# Shaping a nanobody against a helical patch on a DNA protection protein

A phenylalanine sits on a helix near the end of the target chain, in a patch that also offers a pair of leucines and a run of acidic side chains. The target is the DNA starvation/stationary phase protection protein from Marispirochaeta, and the binder is a nanobody. Every structure and outcome here comes from computational prediction, with nothing measured at the bench.

Target: MTKIEKMAQLVADLNVLNTKFHNLHWNVTGPNFQQLHLLTEASYNDFLEKYDELTERMKMLGKLPPASVKKYLELTKVQELADKEYSAVEVLKNVLEAYKFLKEEFTELRSLADAEGDFVTLALAEGYIGEFDKQIWFVSSMQR

Starting nanobody: EVQLVESGGGLVQAGGSLRLSCVASGITIGNYLMAWYRQPPGNERDWVATIYRSGTAYADSVKGRFTVSRDNAKNTLYLQMNSLEPEDTATYYCWDWKKAIWGQGTLVTVSS

Computed backbone of the complex, before any changes:
Amino acid sequence: MTKIEKMAQLVADLNVLNTKFHNLHWNVTGPNFQQLHLLTEASYNDFLEKYDELTERMKMLGKLPPASVKKYLELTKVQELADKEYSAVEVLKNVLEAYKFLKEEFTELRSLADAEGDFVTLALAEGYIGEFDKQIWFVSSMQR
Amino acid sequence: EVQLVESGGGLVQAGGSLRLSCVASGITIGNYLMAWYRQPPGNERDWVATIYRSGTAYADSVKGRFTVSRDNAKNTLYLQMNSLEPEDTATYYCWDWKKAIWGQGTLVTVSS
Repeated sequence: MTKIEKMAQLVADLNVLNTKFHNLHWNVTGPNFQQLHLLTEASYNDFLEKYDELTERMKMLGKLPPASVKKYLELTKVQELADKEYSAVEVLKNVLEAYKFLKEEFTELRSLADAEGDFVTLALAEGYIGEFDKQIWFVSSMQR
Repeated sequence: EVQLVESGGGLVQAGGSLRLSCVASGITIGNYLMAWYRQPPGNERDWVATIYRSGTAYADSVKGRFTVSRDNAKNTLYLQMNSLEPEDTATYYCWDWKKAIWGQGTLVTVSS
């Protein structure tokens, strides 16, 4: 997979994760409902911000990014969730899995960017990886 | 760089009130999820309250007694603590979700 193909997939992933986290945000039940309601909202707003930033980076590289829901569903590796209620335990599991997925995928993007000497894309990926790493630590601590 | 500085802790008698402040620099707090945690002596940090642009959330142990708020013009997060109990004795920390950073903490001691 080329760097540009990986970027397009990640743009789709961030967009679809925004929807997935809205599902969790609306449908969380049980203990700590309000905390998780706000946490998932902060996360989906962050995913949307990164989605815009990564899409614009593709434009700066002179590439046409994916820009439609149809295209996102074709490109994404993110698994959607059923339209139902989720317990606090289920929500935390899904939040943790999402951040681990993003860390792994942006680590691959960093490697592809490094191989081409695209240091701006590399720095973007490194910044995201650092943030995801901290969220993995935080959410893992909440499960204990 | 992002920095969080807590203040307003001290010694207070049970039933009393304190207002904690957390002054932020390097971020605009109005755009971020912020939280208060506390660490009782010899224990782990416990979640106390969360604030985001869409609302607030509280741990059951403090609900109705504590109020989290912020003043975006002063870039400051507050925790109003009323009806304090000895069990509220802890070092209180503010937390920035996006950068995952803690302040240095402010000690609250509630005496009988």

Numbering runs sequentially along each chain, without an antibody numbering scheme. Initially, the nanobody's CDR1 and CDR2 loops meet the target between Q34 and N45. Its CDR3 spans from the target's L39 and D46 to K134, Q135 and that phenylalanine, F138. All changes are to the nanobody.

## T56→Y/A57→Y

Two tyrosines in CDR2 give a large predicted loss. T56 only grazed the target's Q34 and L38, while A57 rested against Q34. The mutant has no reliable pose, perhaps because this close approach leaves little room for two rings.

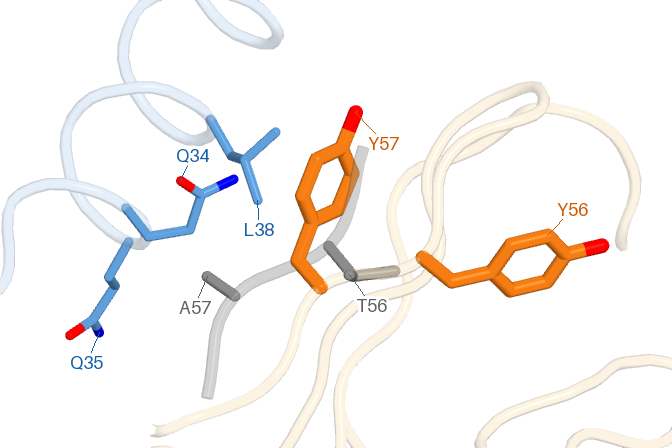
T56→Y/A57→Y near the target's Q34, Q35 and L38, with old side chains gray, new ones orange and target residues blue. Dashes in these pictures mark polar contacts in a single prediction; the text goes by what most predictions agree on, which may be fewer bonds.

## L33→A/K98→H

This pair is predicted to be strongly deleterious. L33 in CDR1 covered the target's L38 and A42, and K98 in CDR3 formed salt bridges with its D46 and E49. Alanine offers less hydrophobic surface and histidine is mostly uncharged, so either could explain why no convincing pose emerges.

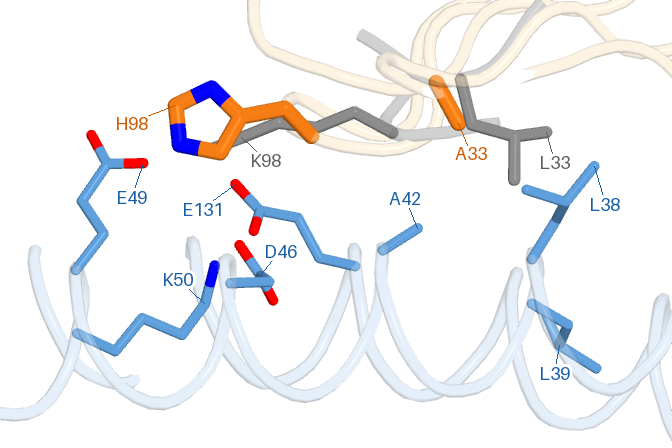
L33→A/K98→H with the target's L38, A42, D46 and E49.

## S54→V/T56→S

With these small CDR2 changes, the modelled interface deteriorates sharply. S54 hydrogen-bonded to the target's E41, which a valine side chain cannot do, while T56 was peripheral. The mutant's placement is too uncertain to show what goes wrong.

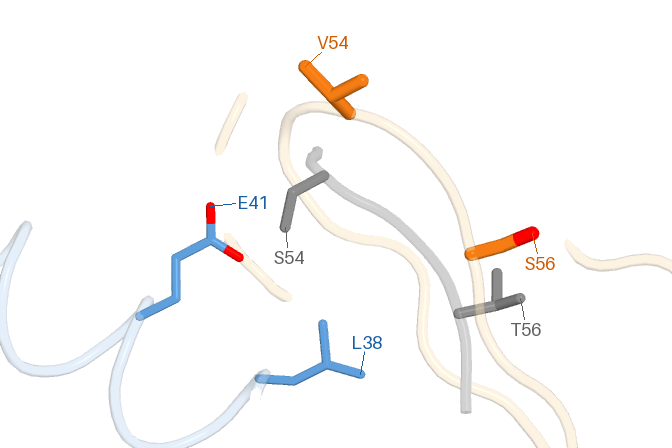
S54→V/T56→S beside the target's L38 and E41.

## T50→M/R53→K

Methionine and lysine in CDR2 bring a large predicted gain. T50 lay against the target's L38, whereas the longer M50 reaches Q35. R53 hydrogen-bonded to the target's N45, but K53 only skims N45 and E41.

Elsewhere, the nanobody's S54 adds a backbone hydrogen bond to E41, and its W97 picks up the target's F138 as Y37 lets go. The loops may simply settle better, though neither change can be credited alone. Both carry forward in the best design so far.

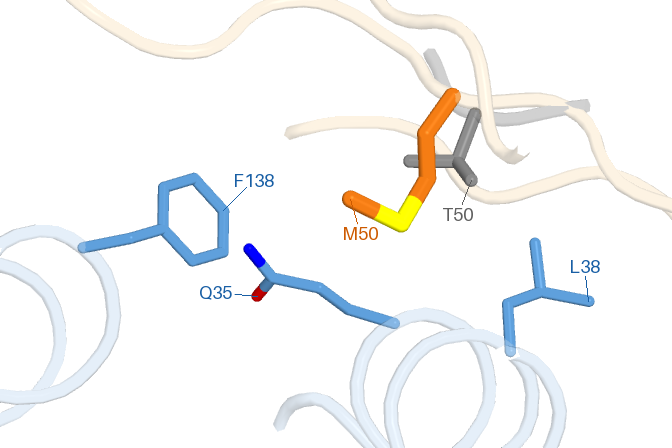
T50→M with the target's Q35, L38 and F138.

## Y52→E/S54→Y

The predicted effect of this CDR2 pair is strongly negative, and no dependable pose remains. Y52 lay across the target's L38, E41 and A42 and hydrogen-bonded to N45. Glutamate trades that ring for a negative charge near E41, while tyrosine may crowd the spot where S54 bonded to the same residue.

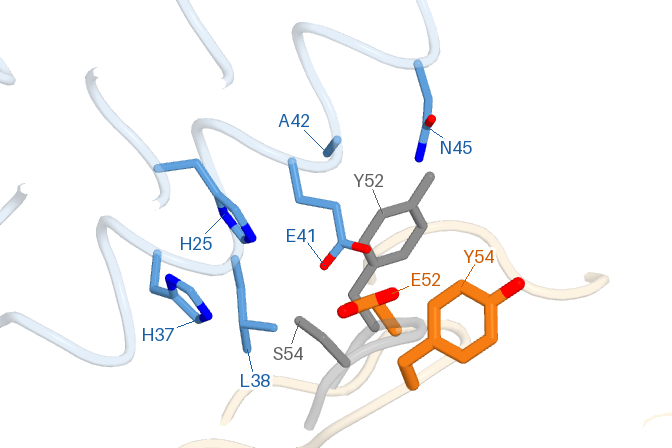
Y52→E/S54→Y among the target's L38, E41, A42 and N45.

## Y52→R/T56→I

Arginine and isoleucine here are expected to hurt badly. The nanobody adopts a different pose: R52 leaves the tyrosine's site for salt bridges with the target's E49, E53 and E131, close to the like-charged K50. I56 loses even threonine's faint contact. The new charge pairs seem a poor substitute for the original fit.

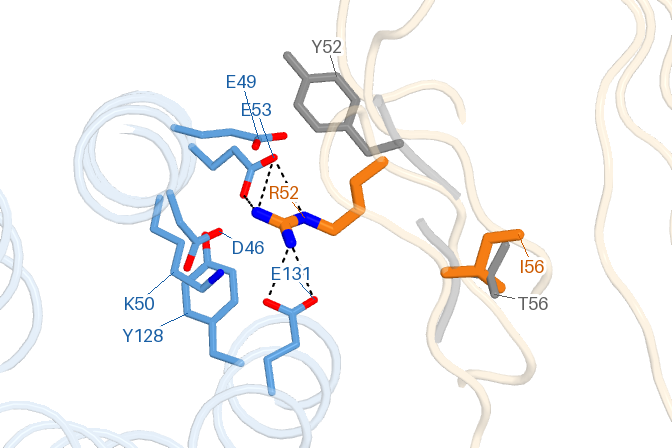
Y52→R/T56→I with the target's E49, K50, E53 and E131, the old binder overlaid on the new pose.

## L33→S/S54→Y

This mutant is a large predicted loss. Serine puts a small polar group where L33 met the target's L38 and A42, and tyrosine again replaces the serine that bonded to E41. Without a trustworthy pose, lost packing and added bulk both remain plausible causes.

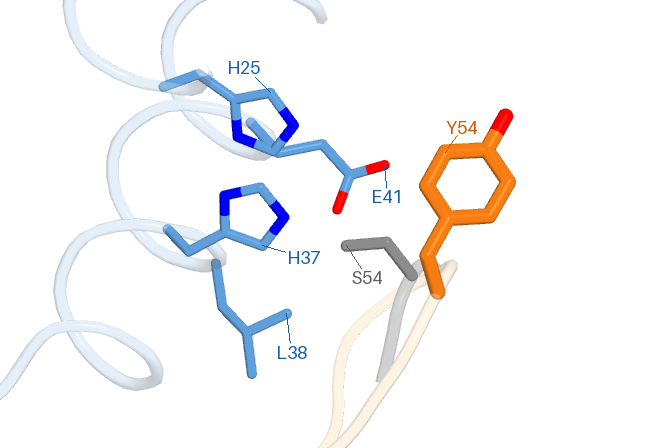
S54→Y near the target's L38 and E41, the mutant overlaid on the earlier design's pose.

## G55→L/K98→R

The modelled interface deteriorates severely with this pair. L55 in CDR2 packs against the target's L38, which glycine hardly reached. However, R98 only brushes the target's E131 and Q135, giving up lysine's salt bridges to D46 and E49, and the nanobody's S54 loses its bonds to E41.

New contacts with the target's W137 and V139 do not compensate. Positive charge alone appears insufficient at position 98.

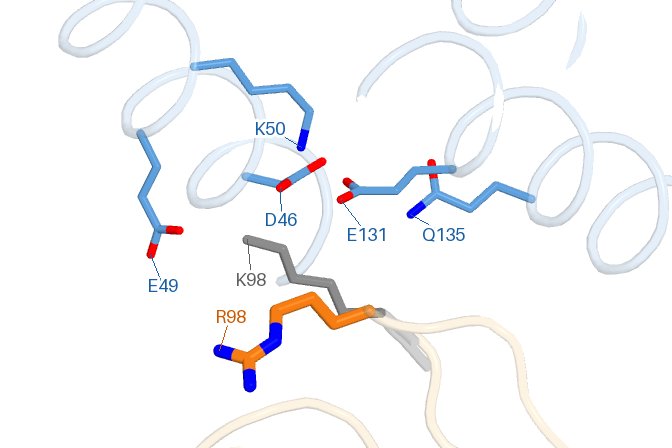
K98→R with the target's D46, E49, E131 and Q135.

## S54→A/T56→L

These CDR2 changes are predicted to be deleterious, though less severely. A54 makes no lasting contact where serine bonded to the target's E41, and L56 stays as marginal to Q34 and L38 as threonine was. The lost hydrogen bonds may contribute, despite a new contact between the nanobody's W97 and the target's V139.

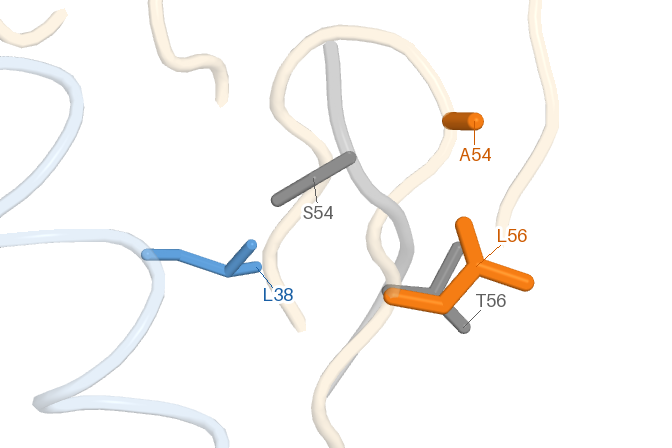
S54→A/T56→L near the target's L38, the old binder overlaid on the new pose.

## G55→E/A100→M

Glutamate in CDR2 and methionine in CDR3 are predicted to be beneficial. A100 touched only the target's K134, while M100 extends across K134, Q135 and F138, a good use of a flexible hydrophobic chain. E55 packs against the target's L38 more fully than glycine did, though its charge sits near E41.

The nanobody's L33 and M50 also reach the target's L39. Added packing plausibly outweighs the loss of S54's bonds to E41, which are evidently dispensable here. Both changes join the best design so far.

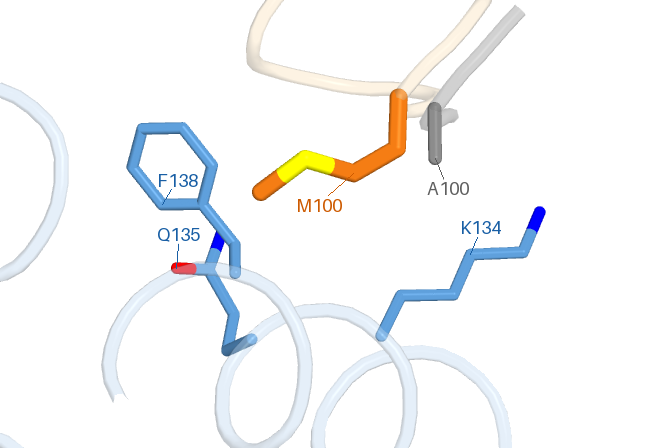
A100→M against the target's K134, Q135 and F138.

## Y52→S/W97→G

Removing these two aromatic side chains has a strongly negative predicted effect. S52 still touches the target's L38 and bonds to E41, but gives up tyrosine's contacts with A42 and N45. W97 in CDR3 spanned the target's A42, S43, D46 and Q135, whereas glycine just grazes Q135. New hydrogen bonds apparently cannot replace so much packing.

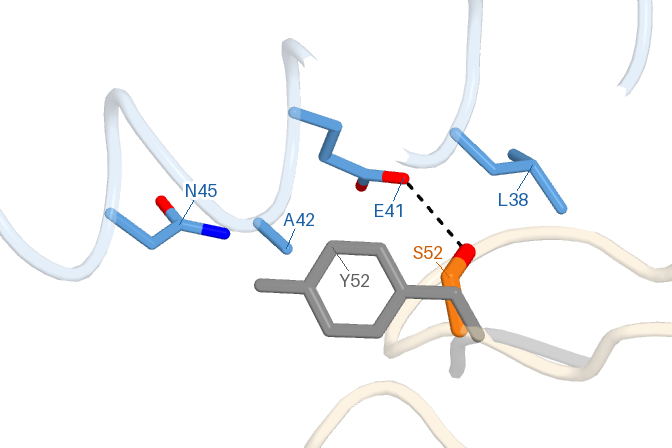
Y52→S with the target's L38, E41, A42 and N45.

## W97→V/M100→W

Moving the tryptophan along CDR3 is expected to hurt greatly. Valine is probably too short to span the target's A42 and Q135 as W97 did, and a rigid ring may not fit where M100 lay along K134, Q135 and F138. The mutant finds no credible pose to distinguish these ideas.

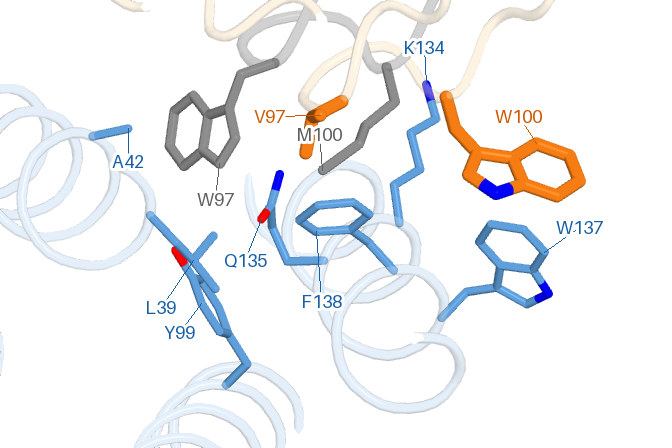
W97→V/M100→W near the target's A42, K134, Q135 and F138.

## Y58→F/W97→L

These hydrophobic replacements produce a large predicted loss. F58 in CDR2 skims the target's Q34 just as tyrosine did. L97 packs against the target's Q135 and F138 and makes a backbone hydrogen bond to Q135, but abandons A42, S43 and D46. Leucine seems to reach only one side of the space tryptophan filled.

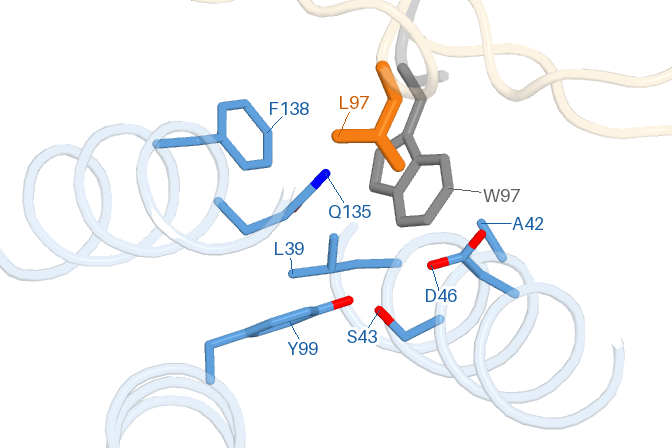
W97→L among the target's A42, S43, D46, Q135 and F138.

## L33→V/K53→L

This pair is predicted to be highly deleterious. L33 covered the target's L38, L39 and A42, while the shorter valine scarcely reaches A42. Position 53 stays peripheral, with leucine brushing E41 where lysine brushed E41 and N45. Lost CDR1 packing is the more visible explanation, although removing a positive charge near E41 could also matter.

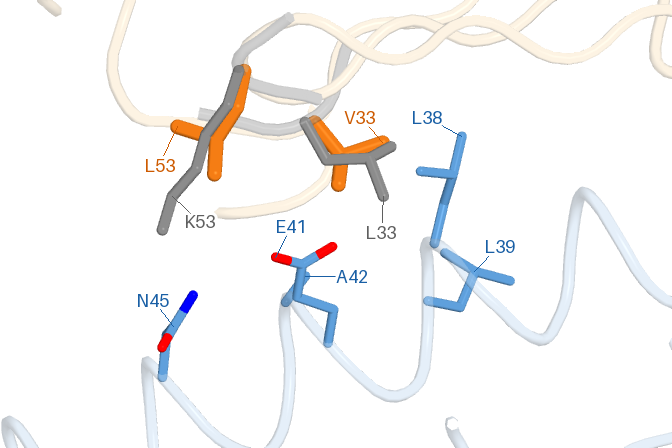
L33→V/K53→L with the target's L38, L39, E41, A42 and N45.

## T56→L/W97→S

The modelled interface again deteriorates steeply. L56, like threonine, hardly meets the target's L38, and S97 keeps none of tryptophan's contacts. The nanobody's L33 and M50 also slip off L38, suggesting that the large CDR3 ring helps seat the other loops.

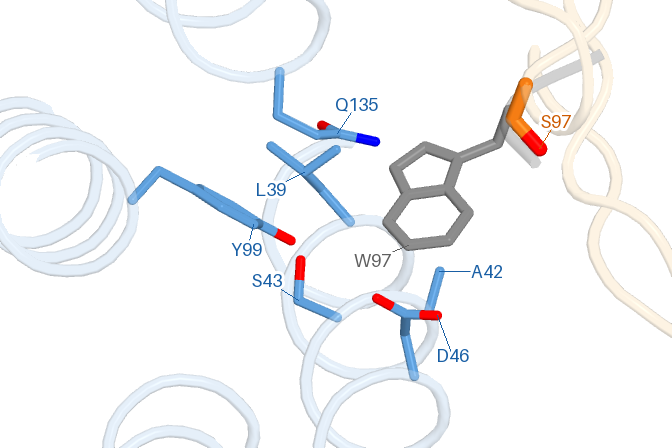
W97→S near the target's A42, S43, D46 and Q135.

## L33→V/E55→Q

The predicted effect of these conservative changes is strongly negative. Q55 looks attractive, keeping glutamate's contact with the target's L38 and replacing the like-charge approach to E41 with a hydrogen bond. Yet V33 only grazes the L38, L39 and A42 that leucine covered, and the nanobody's K98 loses its salt bridge to E49. The shortened side chain at 33 is the likelier culprit.

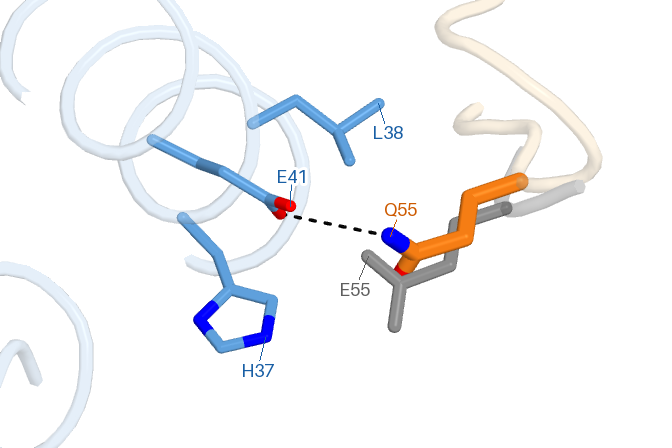
E55→Q beside the target's H37, L38 and E41.

## M50→T/Y58→A

With two smaller CDR2 residues, the modelled interface improves. The restored T50 touches only the target's L38, where methionine also met Q35 and L39. A58 remains as loosely associated with Q34 as tyrosine was.

The new contacts come from the nanobody's framework: Y37 hydrogen-bonds to the target's Q35, W47 packs against N32, and D60 makes a backbone hydrogen bond to N32. Less bulk may let this face settle closer, offsetting the loss of K98's salt bridge to E49. Both changes enter the best design so far.

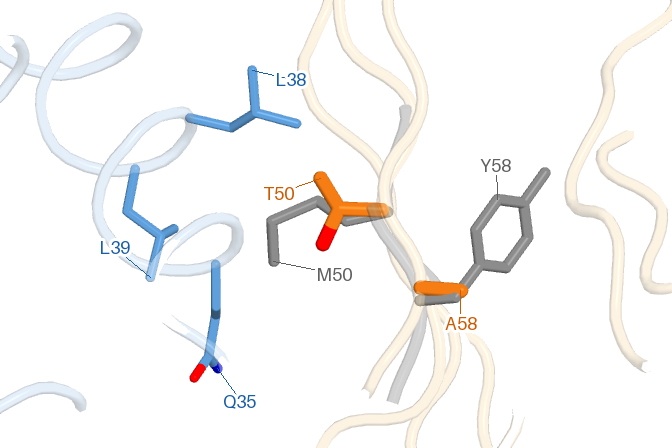
M50→T/Y58→A with the target's Q35, L38 and L39.

## Y52→W/K99→I

This mutant gives a large predicted loss. W52 packs broadly over the target's L38, E41, A42 and N45, exchanging tyrosine's hydrogen bond to N45 for one to E41. I99 in CDR3 keeps lysine's backbone bond to the target's K134.

These local contacts do little to explain the outcome. Farther away, the nanobody's D60 loses its hold on N32, so the larger ring may shift the framework, though the lost lysine charge could also contribute.

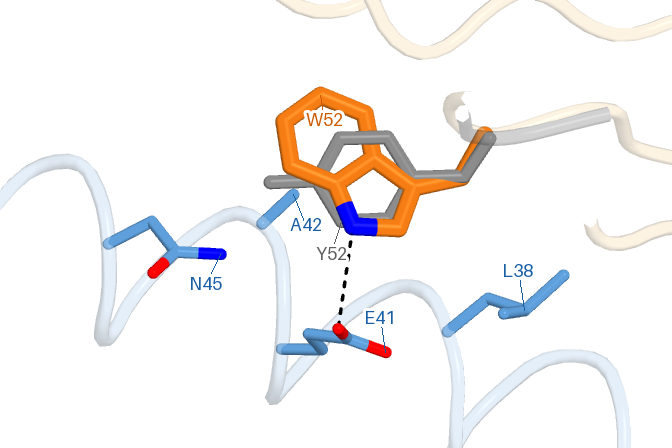
Y52→W against the target's L38, E41, A42 and N45.

## The resulting design

The best design overall carries R53→K/G55→E/Y58→A/A100→M, with position 50 back at threonine. It is a large predicted gain over the start, and its interface is modelled with confidence.

Final nanobody: EVQLVESGGGLVQAGGSLRLSCVASGITIGNYLMAWYRQPPGNERDWVATIYKSETAAADSVKGRFTVSRDNAKNTLYLQMNSLEPEDTATYYCWDWKKMIWGQGTLVTVSS

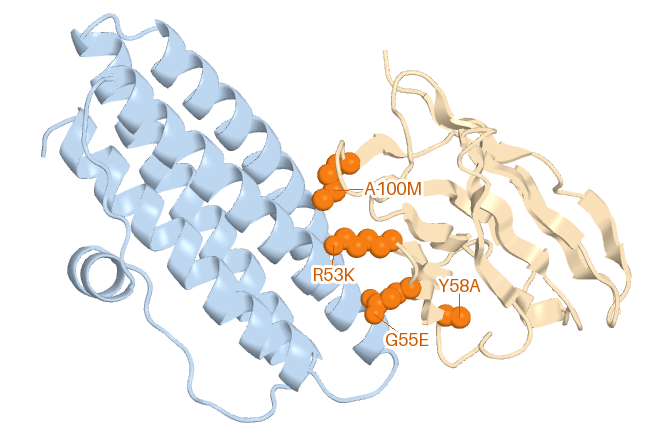
The whole final complex, with the target pale blue, the binder pale orange and side chains that differ from the start shown as orange spheres.

## What this target wants

The predictions favor a core of three nanobody side chains: leucine at 33 over the target's L38, L39 and A42, tyrosine at 52 bonding to N45, and tryptophan at 97 spanning from A42 to Q135. Lysine at 98 pairs with the target's D46. Every mutant replacing one of these fares worse, although each also carries a second change.

Around that core, the favored design covers the target's F138 with the nanobody's Y37, W95 and a flexible M100, and rests E55 against L38. Small residues at 50 and 58 accompany framework contacts from Y37, W47 and D60 to the target's N32–Q35 stretch, while the nanobody's E44 pairs with the target's R144.

The predictions argue against shrinking positions 33 or 97, swapping the tyrosine at 52 even for another aromatic, or trading K98 for arginine or histidine. No tested replacement at 54, 56 or 57 appears in an improved design. Above all, they favor preserving the packing across the target's helices over adding a hydrogen bond or salt bridge at its expense.